Researcher: The target is an HMA domain-containing protein: MTQLEVLYRYEQHPTEAAMLALGNAREVYGVRRIHIDKEWKTILVEYDATRLNKQVVSQLLRRAGVDLVEEMPLIPPQPPAETPATSAAPAAPAK

The starting binder is a nanobody: DVQLVESGGGLVQPGGSLRLSCAASESISNIPVLAWYRQGPGEQRELVAVISLFGRPNYADSVKGRFTISRDNAKNMVYLLMSNLRPEDTAVYYCNRYYGKPWGQGTQVTVSS

Modelled complex:
Amino acid sequence: MTQLEVLYRYEQHPTEAAMLALGNAREVYGVRRIHIDKEWKTILVEYDATRLNKQVVSQLLRRAGVDLVEEMPLIPPQPPAETPATSAAPAAPAK
Amino acid sequence: DVQLVESGGGLVQPGGSLRLSCAASESISNIPVLAWYRQGPGEQRELVAVISLFGRPNYADSVKGRFTISRDNAKNMVYLLMSNLRPEDTAVYYCNRYYGKPWGQGTQVTVSS
């Protein structure tokens, strides 16, 4: 029931065979949708988290022939300041 | 490369709401992740919210529960609905593809009593 997404960057463009293998993996492994952006060399995967996890998704992509190089976080990281309290709050208002 | 033009900023009182719009020069249906960023006075640009091609949003902790990002691929629009605005939300807001460059002019949001 839980749909999650993961975004990877790749180096080599996937071959036609890799694209076909990814289509088959969607049917078998709980991979729901796959989108490849050629300009930025990214692959976005929507998957059923009740059936798969990120580790399995990355293995499926590599086995299909995708040249993964890193995961690109989809949860916005805060800069290493690690605080939601803005230092720009000059005074008073609230918090 | 796609150009993204932000609008909808303005001056608003604390606790107020604004809806920012981002119009794309060409189809965004192939852009896997679109994002809103902001840059406050003297600060580095920070990621505020993302929305994937498949419609899943994610938010920075500082805006979670107050901001809503959406995308309309048919209209080539990205939106940011901001509620319960606070002075620390004062910034120039930018729409871009995630990890994208170059940046547009942005739209200024000022939260001041």

Where does it sit?

Modeller: Across the target's strands, around Glu5, His35, Leu44 and Glu46, and against the loops holding Trp40 and Met72 to Gln78. All the structures and binding changes here come from computation, with nothing measured. Numbering runs sequentially along each chain, without an antibody scheme. Each mutant is compared with the parent sequence, meaning the best design up to that point.

Researcher: Binder Asn58, in CDR2, rests against target Leu74 and Ile75. What does N58S do?

Modeller: Predicted binding is weaker, so Asn58 stays. Serine keeps only the Ile75 contact, and binder Val33 and Tyr98 also lose Leu74. Despite some new contacts elsewhere, the shorter side chain probably leaves this hydrophobic loop less well covered.

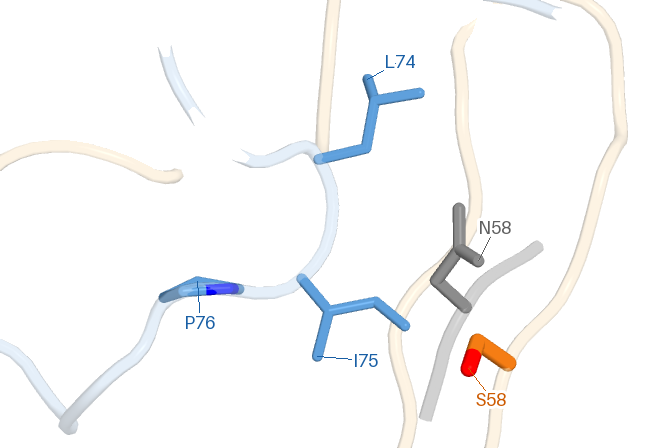
N58S beside target Leu74, Ile75 and Pro76, with the old side chain gray, the new one orange and target residues blue. Throughout, dashed lines are the polar contacts of just the one model drawn; the text goes by what most predictions agree on, which may be fewer bonds.

Researcher: And P32Q+S52D? Binder Pro32 in CDR1 touches target Asp37, and Ser52 in CDR2 hydrogen-bonds to target Glu5.

Modeller: That mutant underperforms badly in silico and has no reliable pose. Aspartate would put a negative charge beside Glu5, a plausible cause, but its effect can't be separated from the glutamine's.

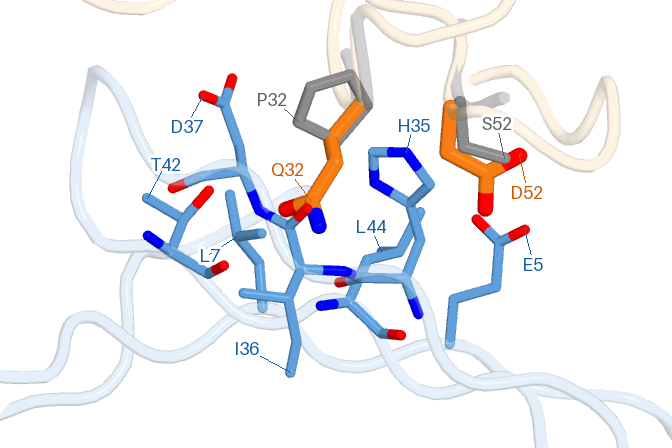
P32Q+S52D laid onto the parent's pose, near target Glu5, His35 and Asp37.

Researcher: In CDR2, Leu53 lies against target His35, and Phe54 against Arg33, His35, Leu44 and Glu46. What about L53G+F54R?

Modeller: Predicted binding is much weaker, and the binder can't be placed with confidence. Glycine removes a side chain, while arginine puts a positive charge near target Arg33. Either could spoil the packing on these strands.

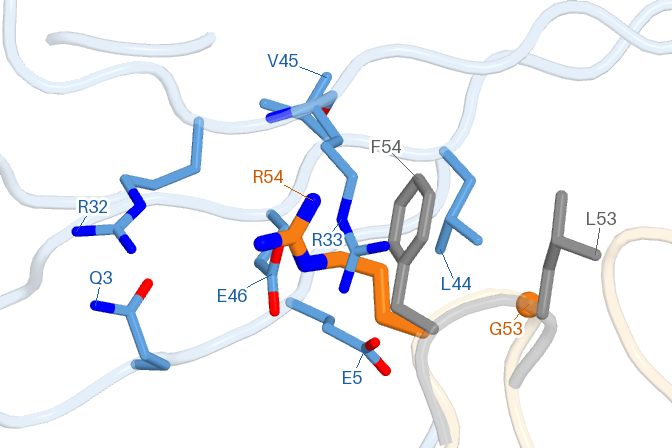
L53G+F54R laid onto the parent's pose, near target Arg33, Leu44 and Glu46.

Researcher: Suppose only the phenylalanine on that patch changes, with F54P?

Modeller: It is predicted to be very harmful, again without a dependable pose. Proline restricts the backbone and probably can't cover the surface that the aromatic ring spans.

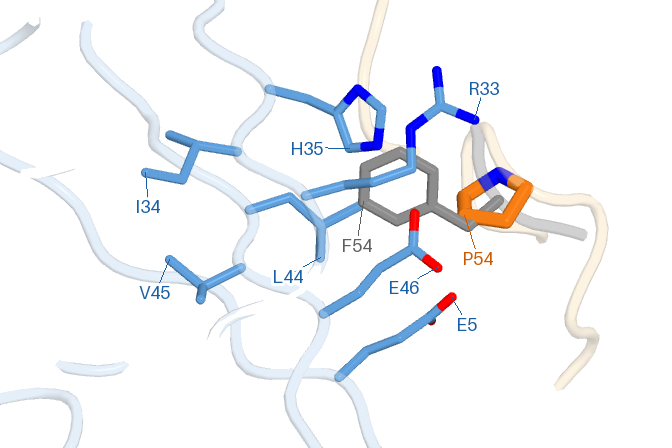
F54P beside target Arg33, His35, Leu44 and Glu46.

Researcher: How about F54E, an acid in place of the ring that touches target Arg33 and Glu46?

Modeller: It underperforms by a wide margin in silico, and no convincing complex emerges. Glutamate could in principle pair with Arg33, but it would also sit near Glu46 and hydrophobic Leu44. The patch seems to favor a broad, nonpolar side chain.

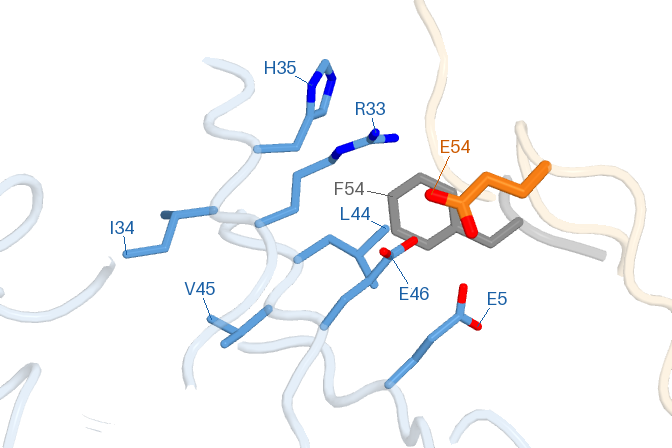
F54E with target Arg33, His35, Leu44 and Glu46 around it.

Researcher: Tyr98 in CDR3 contacts target Pro73 and Leu74 and hydrogen-bonds to the Pro73 backbone. What happens with Y98W?

Modeller: Predicted binding weakens. Tryptophan spreads over target Met72, Pro73, Ile75, Pro76 and Pro77, but loses Leu74 and the hydrogen bond. The larger ring may fit the loop less snugly, even though it touches more of it.

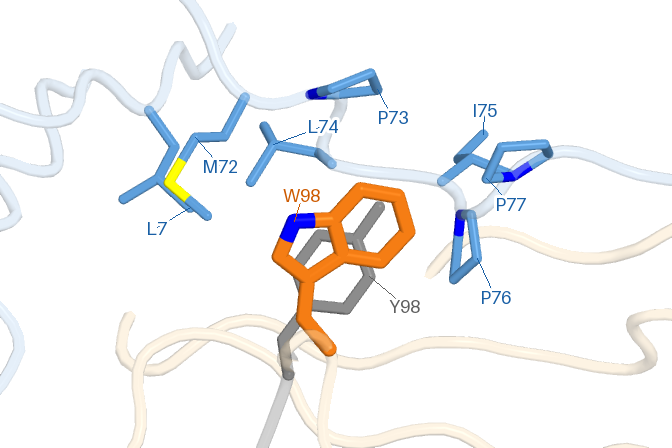
Y98W along the target loop from Met72 to Pro77.

Researcher: What of S52K+N58R, replacing the serine bonded to target Glu5 and the asparagine on target Leu74 and Ile75?

Modeller: The pair is predicted to be very harmful, and the pose is uncertain. Positive charges near Glu5 might look attractive, but lysine may be too long for the serine's space, and arginine may suit the hydrophobic loop poorly. Neither edit is isolated, and the starting design remains the parent sequence.

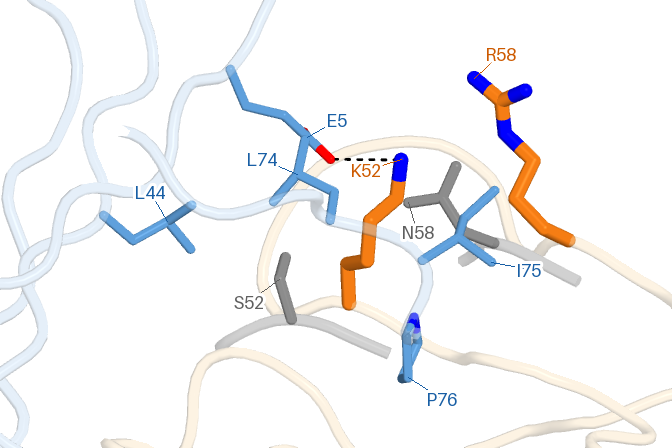
S52K+N58R near target Glu5, Leu74 and Ile75.

Researcher: Then L53I+N58Y? Binder Leu53 touches target His35, and Asn58 touches Leu74 and Ile75.

Modeller: This mutant outperforms in silico and becomes the parent sequence. Ile53 keeps the His35 contact. Tyr58 holds on to Leu74 and Ile75 and adds a hydrogen bond to target Glu5, while binder Ala60 and Asp61 reach target Pro76 and Gln78. A ring on the loop with a hydroxyl on the strand is an appealing explanation, though the credit belongs to the pair.

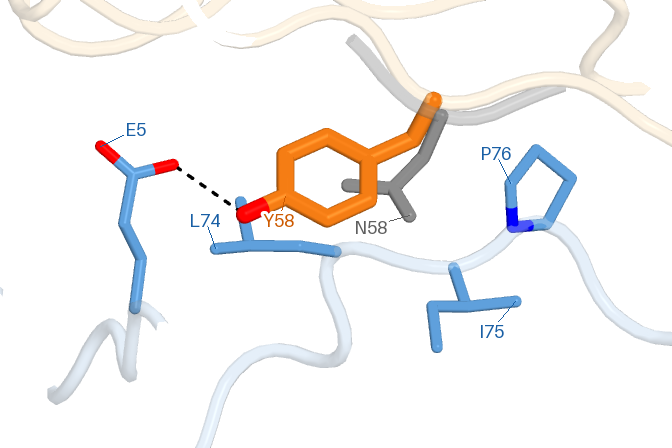
N58Y, from the L53I+N58Y mutant, with target Glu5, Leu74, Ile75 and Pro76.

Researcher: Ile53 now sits on target His35, and Tyr59 in CDR2 just grazes target Pro76. What does I53T+Y59F give?

Modeller: Much weaker predicted binding, so both are dropped. Thr53 still touches His35 and Phe59 still grazes Pro76, so the contacts don't explain it. A smaller, more polar residue at 53 may pack less well, but that is a guess.

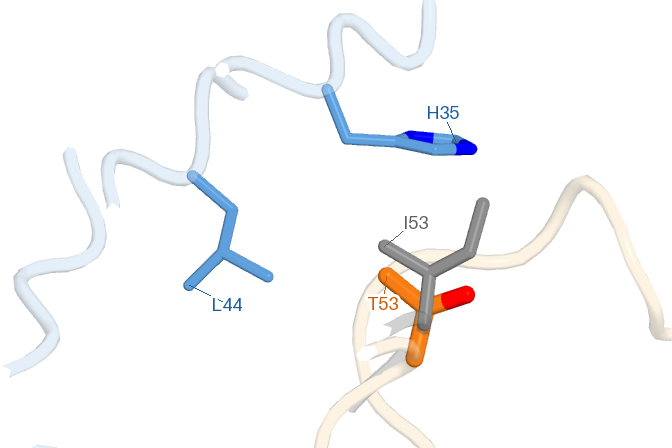
I53T, from the I53T+Y59F mutant, beside target His35 and Leu44.

Researcher: Binder Pro32 currently lies against target His35 and Asp37. How does P32N fare?

Modeller: Predicted binding is stronger, and the edit joins the parent sequence. Asn32 hydrogen-bonds to both backbone and side chain of target His35 and Thr42, and nestles against Leu7 and Leu44. Its compact amide can donate and accept hydrogen bonds, so it likely satisfies polar groups that proline cannot.

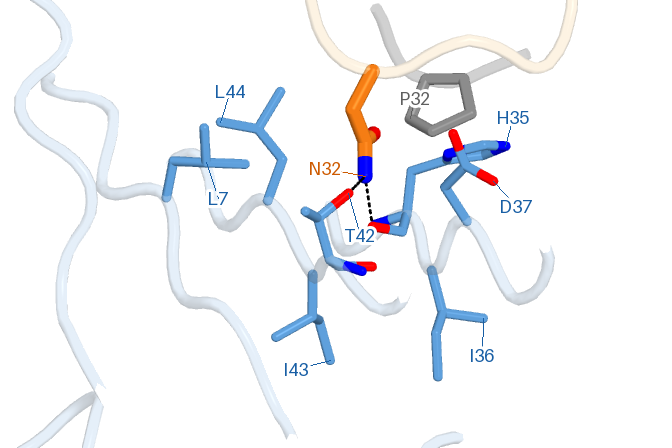
P32N among target Leu7, His35, Thr42 and Leu44.

Researcher: And Y59N, at the tyrosine that hardly reaches target Pro76?

Modeller: It is predicted to be harmless, with no gain, so Tyr59 stays. Asparagine makes equally faint contact. This position seems to matter little, which points toward the threonine in I53T+Y59F without proving it responsible.

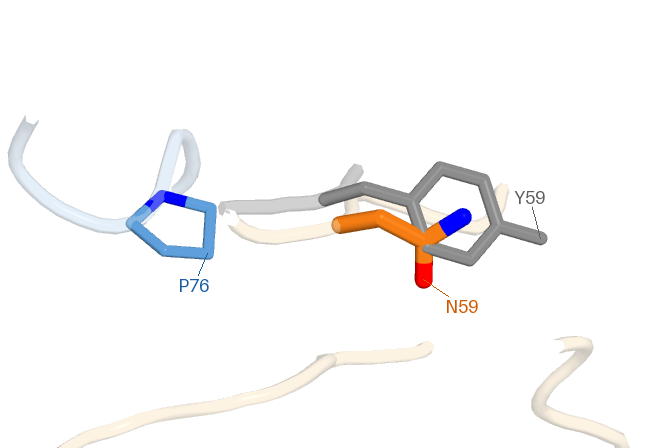
Y59N near target Pro76.

Researcher: In this parent sequence, Arg97 of CDR3 leans on target Trp40. What about R97W?

Modeller: Predicted binding is about the same, and arginine is retained. The new tryptophan also leans on Trp40. Both side chains offer a flat face to an aromatic ring, which may be why they perform alike.

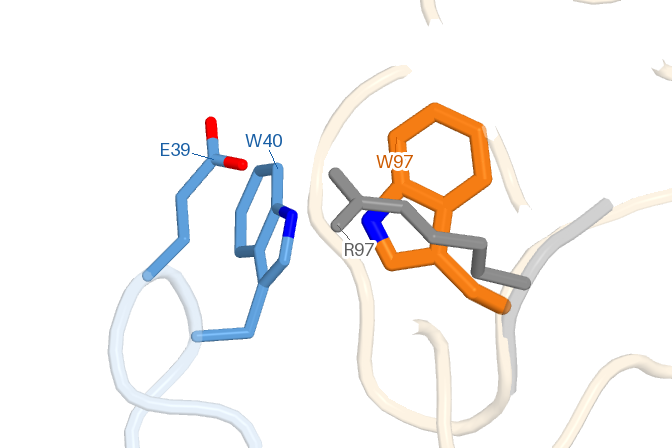
R97W beside target Glu39 and Trp40.

Researcher: Binder Phe54 now covers target Arg33, Ile34, His35, Leu44 and Glu46. What does F54D do?

Modeller: It underperforms severely in silico, with no trustworthy pose. Aspartate is short and charged, so it probably leaves Leu44 uncovered and repels Glu46. As with proline and glutamate, losing the ring looks like the underlying cost.

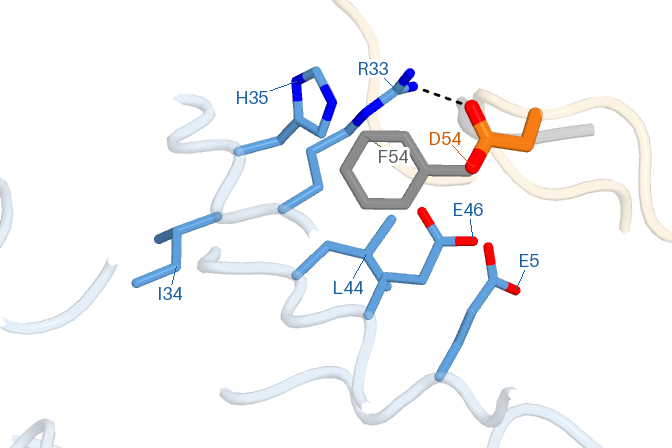
F54D facing target Arg33, Ile34, His35, Leu44 and Glu46.

Researcher: Binder Tyr58 links target Glu5 with Leu74 and Ile75. How about Y58W?

Modeller: The edit is predicted to be harmful. Tryptophan keeps only Ile75, and the binder shifts, picking up contacts elsewhere while its Val33 leaves target Leu7 and Leu74, and its Leu47 leaves Pro76. Tyrosine's particular shape and hydroxyl seem to count for more than bulk.

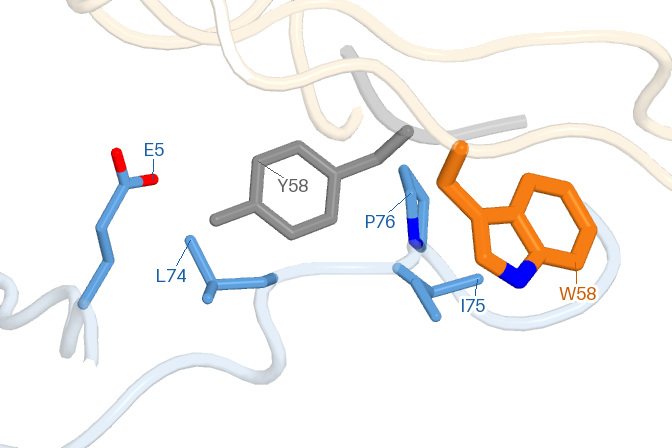
Y58W near target Glu5, Leu74, Ile75 and Pro76.

Researcher: Next is Y98F+K101R, both in CDR3. Tyr98 touches target Leu7, Met72 and Pro73 and bonds to the Pro73 backbone, while Lys101 has no lasting target contact.

Modeller: The mutant performs on a par with the parent sequence in silico and isn't kept. Phe98 loses the hydrogen bond but preserves the packing and adds Leu74, while binder Tyr58 loses Ile75. Arg101 finds no steady partner either. The hydroxyl at 98 may be dispensable if the ring keeps its size.

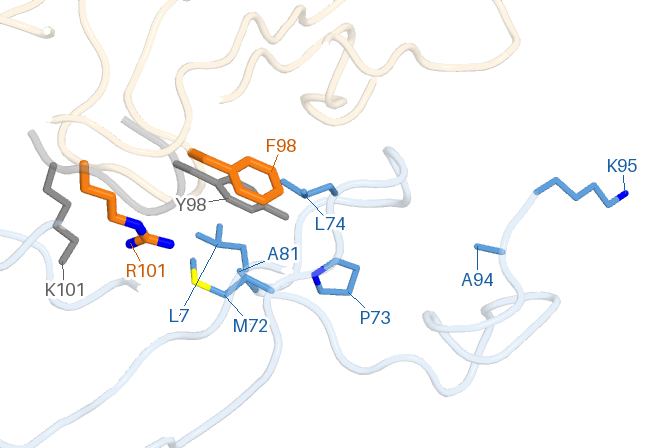
Y98F+K101R, with target Leu7, Met72, Pro73 and Leu74 among the residues drawn.

Researcher: Tyr99 in CDR3 rests on target Met72 and Pro93. What does Y99F change?

Modeller: Predicted binding is essentially unchanged, so it isn't adopted. Phenylalanine stays on Met72 and lets go of Pro93, suggesting that neither the hydroxyl nor the Pro93 contact contributes much.

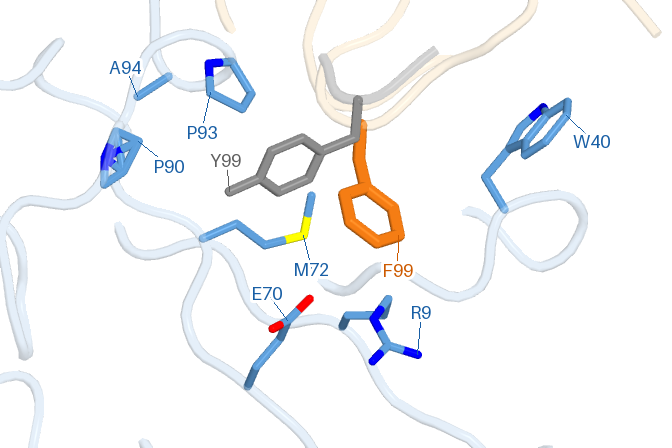
Y99F near target Glu70, Met72 and Pro93.

Researcher: And Y99R, replacing the same tyrosine on target Met72 and Pro93?

Modeller: That is predicted to be helpful, and it enters the parent sequence. Arg99 still lies along Met72 and forms a salt bridge with target Glu70. Its long stem probably stands in for the ring, while its charged tip adds an attraction that neither aromatic residue offers.

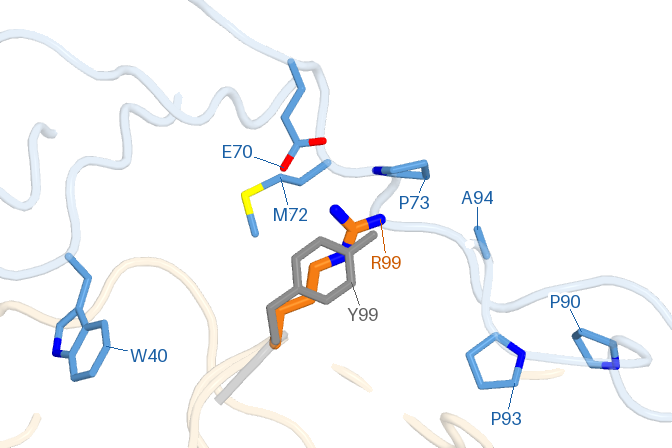
Y99R with target Glu70, Met72 and Pro73.

Researcher: Binder Asn32 bonds to target His35 and Thr42 and touches Leu7 and Leu44. What about N32R?

Modeller: Predicted binding is far weaker, so asparagine stays. Arginine keeps only Leu7, and the hydrogen bonds at this position vanish. The binder shifts, and a new salt bridge from its Arg56 to target Glu46 comes with lost packing on Leu74 and Pro76. Arginine is probably too long for the niche that asparagine fills.

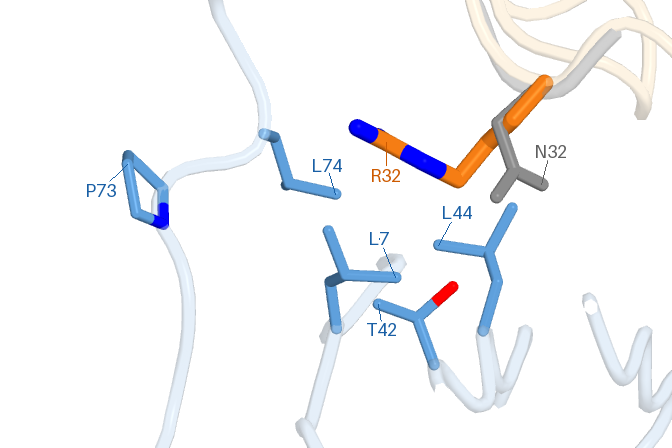
N32R near target Leu7, Thr42 and Leu44, with the old binder laid onto the new pose.

Researcher: Which design comes out best overall?

Modeller: The one carrying P32N+L53I+N58Y+Y99R. Its predicted binding is far stronger than the starting design's, and its modelled interface is confident. The sequence is: DVQLVESGGGLVQPGGSLRLSCAASESISNINVLAWYRQGPGEQRELVAVISIFGRPYYADSVKGRFTISRDNAKNMVYLLMSNLRPEDTAVYYCNRYRGKPWGQGTQVTVSS

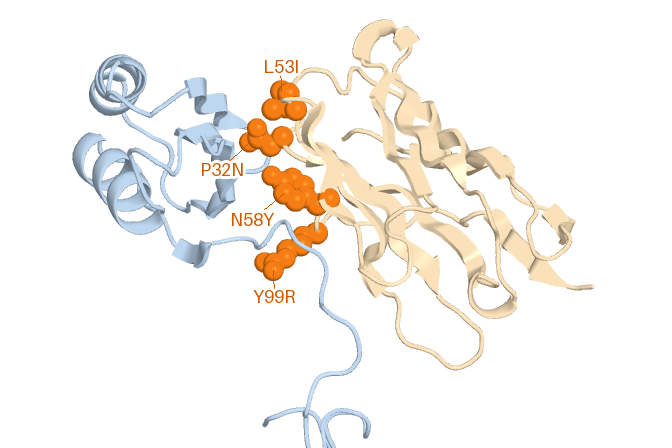
The whole final complex, with the target pale blue, the binder pale orange and the side chains that differ from the start as orange spheres.

Researcher: So what does this target want from a binder?

Modeller: On the target's strands, the predictions favor phenylalanine at binder position 54, spread over Arg33, His35, Leu44 and Glu46, and a compact amide at 32, bonded to His35 and Thr42. Leucine or isoleucine at 53 covers His35, and a small serine at 52 bonds to Glu5, though neither position is varied alone.

Along the target loop from Met72 to Pro76, they favor medium-sized rings: tyrosine at binder 58, which also reaches Glu5, and tyrosine or phenylalanine at 98. Arginine at 99 combines packing on Met72 with a charge that complements Glu70. Arginine or tryptophan at 97 suits target Trp40, while 59 and 101 appear to have little role.

The predictions argue against proline or acids at 54, arginine at 32, serine at 58 and tryptophan at 58 or 98. Charges at 52 and small residues at 53 are suspect too, on the evidence of paired edits only. Added bulk or charge is favored only where it finds a partner and leaves the surrounding packing intact.